# Fitting a minibinder to a helical patch on a Sulfurovum transglutaminase family protein

The surface in question lay mostly near the N-terminus of a transglutaminase family protein from Sulfurovum sp. bin170. It comprised an exposed helix, its flanking loops and parts of neighbouring helices, with a mix of polar and nonpolar side chains.

The target sequence, possibly one domain of the protein: MQKYLEETPIVDYSNKKVYSLAMNLANGCKTDTQITKKCFEYVRDNINHSGDYRDEITTYKASDVLKYKTGWCYAKSHLLAGLLRANGIPTGFCYQRLSCSEYKKDIYCLHGLNSIYLKEFGWYRVDARGNKEGVNAQFNPPHEQLAFKIEEHEFDLPVIYSEPLDEVVCALKKYKNYDEMIENFPDVESQYV

The starting 63-residue minibinder: MDLFRRLQQEMGATTAQALDDLDLSVKEFMRYLKEFAELNKGNPDAITAEDFVEYLKRKVAER

A model of the two together, with the target as the first chain:
């Protein structure tokens, strides 16, 4: 559990704005479940998905996602982890290998989301990428309601990671904007295929 | 809920004001909160957020 509460250079929740937001979102909440709902809905609804908005910056640190109000699904999951870990709620990173058909035909890539440990439900996944037509991610424990349904040849990676995958972080650091990212989405080694 | 988390939640949204008023970084604030919770673990129910704010004022005055 402790590693899912740690601050890291990517999940930098000691940044004053991230920490203050985490405390403000928890204000009036009595349970970790209530805090999680507030933080999830904030990130889902108030941070642009960089692909949907074609934003000209690629963020990766929780503090930068908040500062610029934009992130790819991976980066948005970094901010959500920051908000929850600041509130003492164990939060990990999950990935799905999905078809990237929205962006490029016949290509697979990672989609990033979170799993959150709630005493009432255990590890519960949420997907704060951002809703749009055909995407309706919600917080409905014990029932998951993620952004995407797993289709043929797609799958969940089986691990709840305590830090973002190196492949993800490297891509977010290397590819600076929408045009670069859509040609270079991170994927995983063949052992998962 | 341990004393650290209870005091953190009781401070809540007032944390940002305390950081500014006392010229504290978040890392300093969290360090003092951990120290204060440890010092008072023997009698946690008697401890309030106001007690912690007074502790912060003393620690800032000492540095």
């Amino acid at each position: 559990m402790q590693k899912y509460l740690e601050e890291t250079p990517i999940v930098d929740y000691s940044n004053k704005k991230v920490y203050s937001l985490a405390m403000n979102l928890a204000n009036g909440c009595k349970t970790d479940t209530q805090i999680t709902k507030k933080c999830f809905e904030y990130v889902r609804d108030n941070i642009n998905h960089s692909g949907d908005y074609r934003d000209e910056i690629t963020t990766y640190k929780a503090s930068d996602v908040l500062k610029y109000k934009t992130g790819w699904c991976y980066a948005k999951s970094h901010l959500l982890a920051g908000l929850l870990r600041a509130n003492g709620i164990p939060t990990g990173f999950c990935y799905q290998r999905l078809s990237c058909s929205e962006y490029k035909k016949d290509i697979y890539c990672l989609h990033g989301l979170n799993s959150i440990y709630l005493k009432e439900f255990g590890w519960y996944r949420v997907d704060a990428r951002g809703n749009k037509e055909g995407v309706n991610a919600q917080f409905n424990p014990p029932h998951e309601q993620l952004a995407f349904k797993i289709e043929e040849h797609e799958f969940d990676l089986p691990v709840i990671y305590s830090e973002p995958l190196d492949e993800v972080v490297c891509a977010l650091k290397k590819y600076k904007n929408y045009d670069e990212m859509i040609e270079n989405f991170p994927d995983v080694e063949s052992q998962y295929v | 809920m341990d004393l650290f988390r209870r005091l953190q939640q009781e401070m809540g949204a007032t944390t940002a004001q305390a950081l500014d008023d006392l010229d504290l970084s978040v890392k300093e604030f969290m360090r003092y909160l951990k120290e204060f919770a440890e010092l008072n673990k023997g009698n946690p129910d008697a401890i309030t957020a106001e007690d912690f704010v007074e502790y912060l004022k003393r620690k800032v005055a000492e540095r």

Every structure here was predicted, and every effect came from a computed assessment of the interface, not a measurement. A script made each mutant from the best design so far, which I call the parent. The starting design had no reliable placement on the target.

## Binder helices 1 and 3

Q9N, in binder helix 1, gave essentially no change from the parent in predicted binding. The replacement kept the amide and shortened its reach by one methylene. Neither version settled convincingly on the target, so there were no contacts to compare, and Q9 stayed.

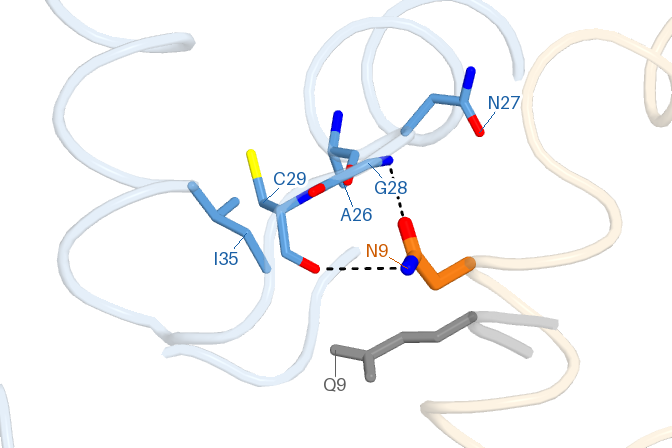
Binder Q9N near target A26, N27, C29 and I35, with the old side chain gray, the new one orange and target residues blue. Throughout, dashed lines are the polar contacts of just the one model drawn; the description keeps to bonds found in a majority of the models.

Relative to the parent, Q9M made a roughly equivalent binder in the prediction. Methionine offered a flexible, nonpolar chain in place of the amide, but the placement remained uncertain and the replacement was not kept.

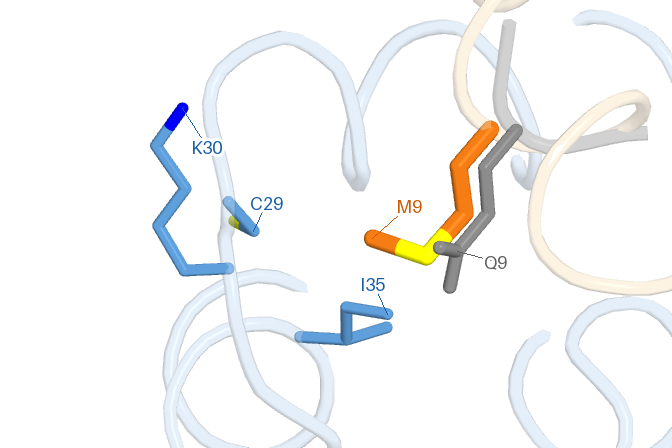
Binder Q9M with target C29, K30 and I35.

The computed outcome for M30W, in binder helix 3, was negative for binding. A rigid indole needs more room than methionine, but without a dependable pose for either design I could not blame a particular clash.

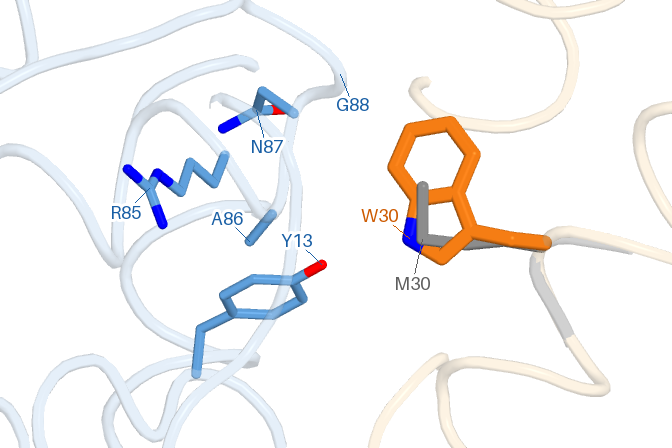
Binder M30W near target Y13, R85, A86 and N87, with the old binder laid onto the new pose.

In the R5K and Q8Y double mutant, predicted recognition of the target was poorer. Binder helix 1 kept its positive charge at position 5 and gained an aromatic ring at position 8. The pose was still unresolved, and the two effects could not be separated.

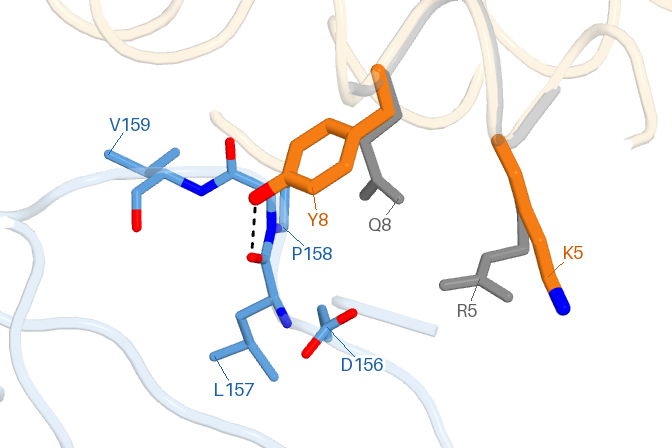
Binder R5K and Q8Y near target D156 to V159, with the old binder overlaid on the new pose.

Q8M was a predicted regression from the parent. It removed the hydrogen-bonding amide from this helix 1 side chain while keeping a similar length. No trustworthy contacts were available to explain the drop.

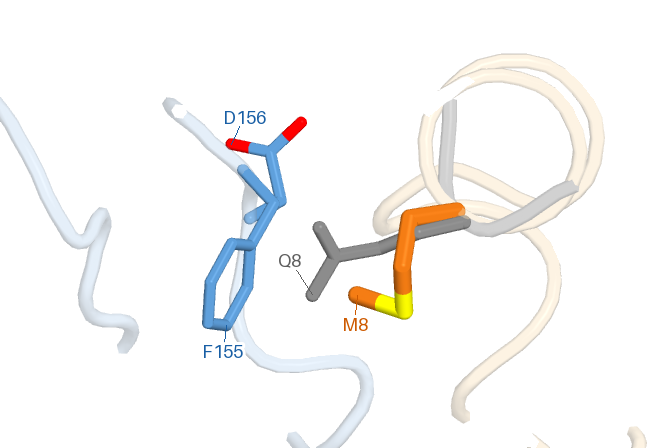
Binder Q8M beside target F155 and D156, with the old binder superimposed on the new pose.

Compared with the parent, R5A plus Q8N made a poorer binder in the model. Both helix 1 side chains became shorter, and position 5 lost its charge. The binder again lacked a clear position, leaving the cause open, and R5 and Q8 stayed.

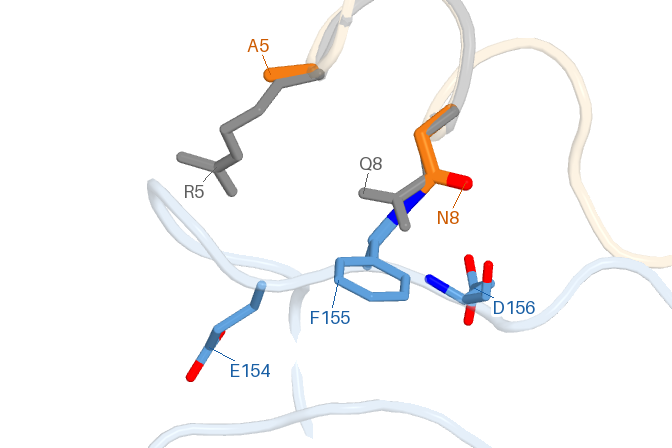
Binder R5A and Q8N near target E154, F155 and D156, with the old binder laid onto the new pose.

For K27E with M30V, the computed effect on binding was negative. The pair reversed a charge on binder helix 3 and introduced a β-branched residue, which helices generally tolerate less well than methionine. Either could have mattered, but the uncertain poses could not show which.

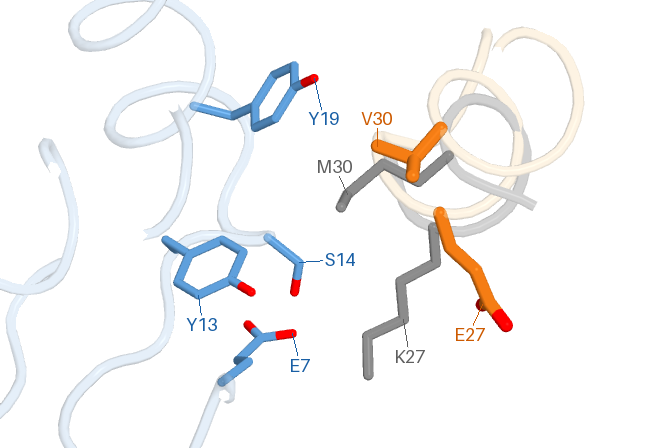
Binder K27E and M30V with target E7, Y13, S14 and Y19.

## Binder helix 2

In the D20A mutant, modelled recognition of the target was poorer. Alanine removed a carboxylate from binder helix 2, although no target partner could be assigned to it at this stage. The starting sequence remained the parent.

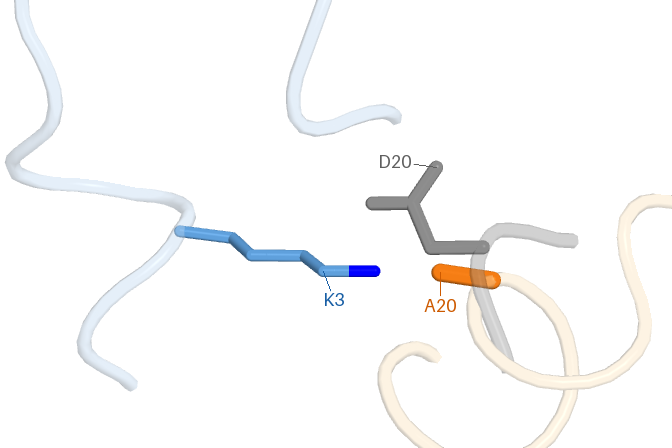
Binder D20A near target K3, with the old binder overlaid on the new pose.

T14H, at the start of binder helix 2, was a large predicted improvement on the parent. The binder now had a credible pose, yet H14 itself made no consistent contact with the target, so direct contacts did not explain the gain. Exchanging threonine for an imidazole side chain may have altered the local conformation or how the helices were presented. T14H was carried forward.

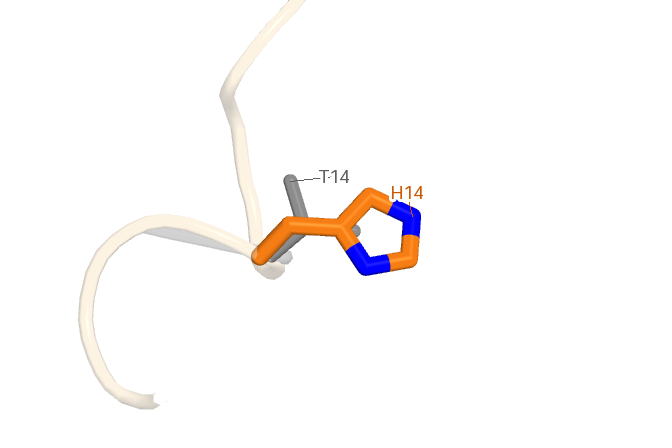
Binder T14H, with no target residue close enough to be drawn.

## The faces toward target Y19 and D32

Relative to the new parent, F29N made a far poorer predicted binder. F29, on binder helix 3, had rested against target Y19, whereas the asparagine version could no longer be placed reliably. A small polar amide probably could not replace the ring's packing surface, which may also have supported the binder's own fold.

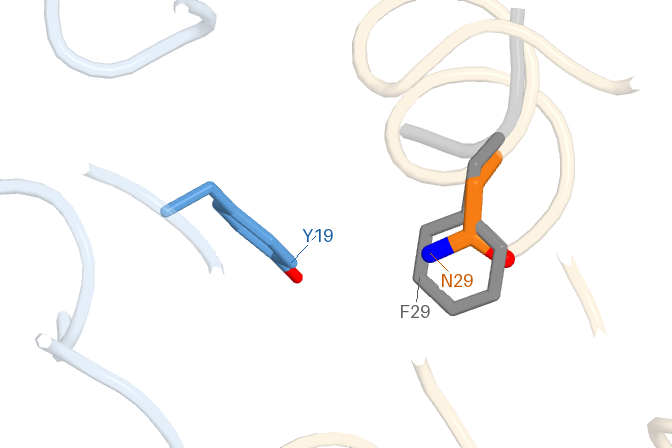
Binder F29N beside target Y19.

The computed outcome for R5N with K27R was strongly negative for binding. In the parent, R5 on helix 1 formed a salt bridge with target D32, hydrogen-bonded to the backbone of target N87 and lay against target G88. Binder K27, on helix 3, touched target S14.

The mutant lost its defined pose and was dropped. Asparagine lacks arginine's charge and reach, making R5N the likelier cause, but neither replacement was tested alone.

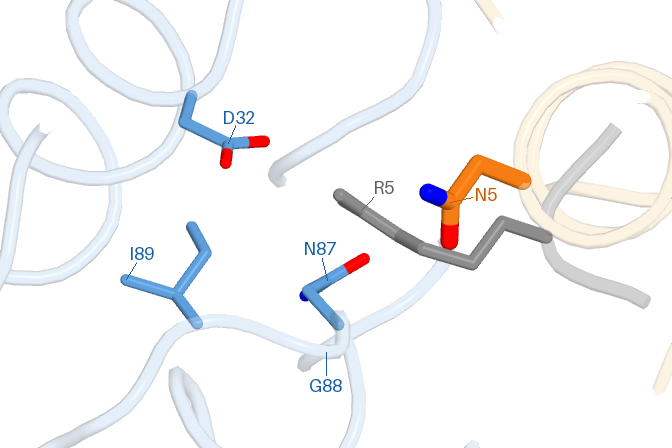
Binder R5N with target D32, N87, G88 and I89.

In the F29Y mutant, predicted recognition of the target was better. Binder Y29 packed against target Y19, as phenylalanine had. Together with F29N, this suggested that the position needed an aromatic ring and could accommodate a polar group at its tip. No new hydrogen bond to the target appeared, so the contacts left the hydroxyl's benefit unexplained. F29Y joined T14H in the parent.

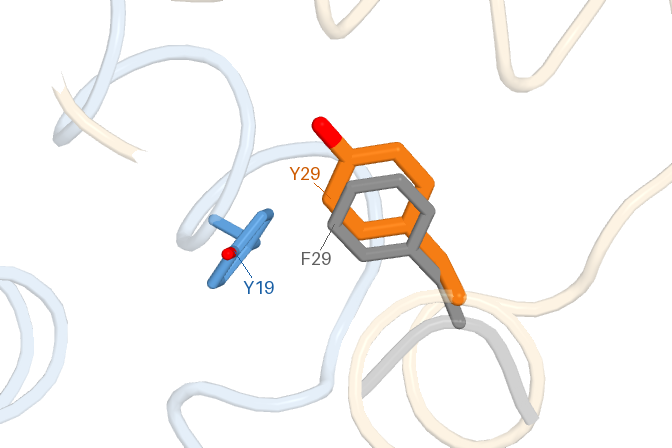
Binder F29Y beside target Y19.

## Binder helix 1 and the loop facing target N27

A13E, in the loop between binder helices 1 and 2, gave about the same predicted binding as the parent. A13 had packed against target N27 and hydrogen-bonded to it through the binder backbone. E13 kept the packing without that bond, and binder M30 lost its contact with target S14. These losses were apparently cheap or offset elsewhere, and the parent stayed unchanged.

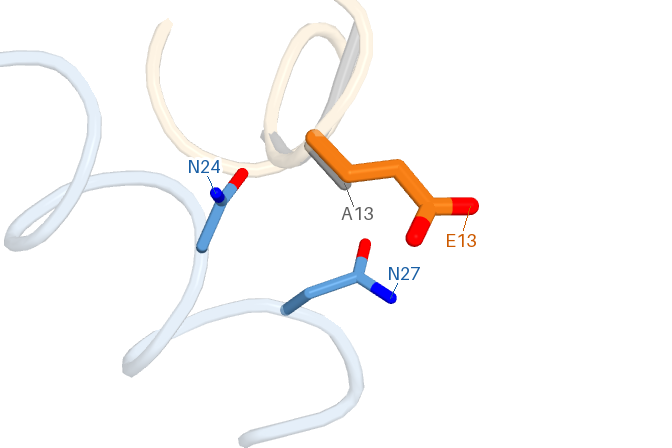
Binder A13E with target N24 and N27.

Against that same parent, Q8E plus A13D made a far poorer binder in the prediction. Binder Q8 had hydrogen-bonded to target Y19 and the backbone of target A86 while leaning on target M23. E8 retained the Y19 and M23 contacts but lost the A86 bond. Binder D13 packed against target N24 and N27, with a hydrogen bond to N27 replacing the one from its backbone. Binder M30 again lost touch with target S14.

Glutamate cannot donate a hydrogen bond to a backbone carbonyl as glutamine can, and two new carboxylates may have been costly to desolvate. Both explanations remained inferences, because neither replacement was isolated.

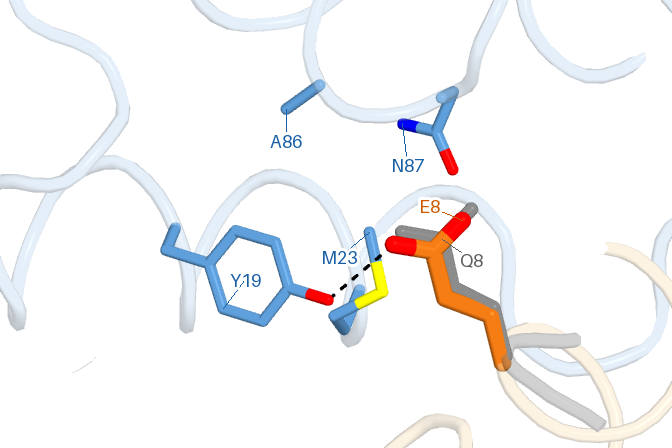
Binder Q8E with target Y19, M23, A86 and N87.

The computed outcome for Q9L with A13E was positive for binding. Binder Q9 had only grazed target C29 and I35, whereas L9 sat against target A26 and I35. Binder E13 again kept the N27 packing without the backbone bond, and the contact between binder M30 and target S14 disappeared.

Since A13E alone had been neutral, the gain probably came from leucine meeting a nonpolar patch, although cooperation with E13 was possible. Q9M had also been nonpolar without helping, but it and Q9N were tested before the binder had a settled pose. Both Q9L and A13E were kept.

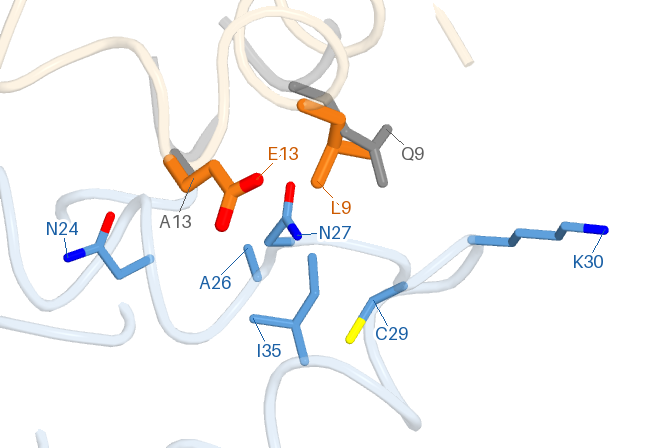
Binder Q9L and A13E with target N24, A26, N27, C29 and I35.

## The interface as a whole

The best design carried Q9L, A13E, T14H and F29Y. It had a confidently modelled interface and was predicted to bind far better than the start.

Its sequence: MDLFRRLQLEMGEHTAQALDDLDLSVKEYMRYLKEFAELNKGNPDAITAEDFVEYLKRKVAER

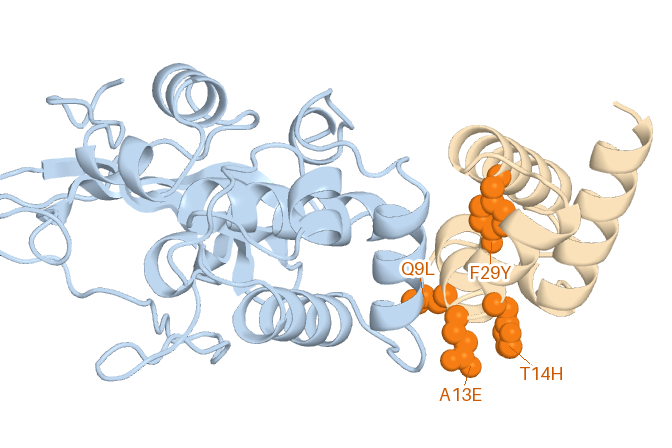
The whole final complex, with the target pale blue, the binder pale orange and side chains that differ from the start as orange spheres.

The predictions favored a binder that surrounded target Y19, with an aromatic ring at binder position 29, preferably tyrosine, and further packing from binder T15, V26 and M30. Nearby, target K16 met binder L19 and V26 and formed a salt bridge with binder D20, suggesting a use for an acid there. Binder M30 also reached target Y13, and binder K27 lay against target S14.

On binder helix 1, the favored arrangement was a long cationic arginine at position 5 for target D32, a neutral amide at 8 for target Y19 and A86, and leucine at 9 for target A26 and I35. Binder position 13 accepted alanine or glutamate, and histidine was strongly favored over threonine at 14 despite having no steady target partner.

The predictions argued most clearly against trading the ring at binder position 29 for a small polar group. They also strongly disfavored shortening and neutralizing R5 alongside K27R, and pairing an acid at position 8 with aspartate at 13.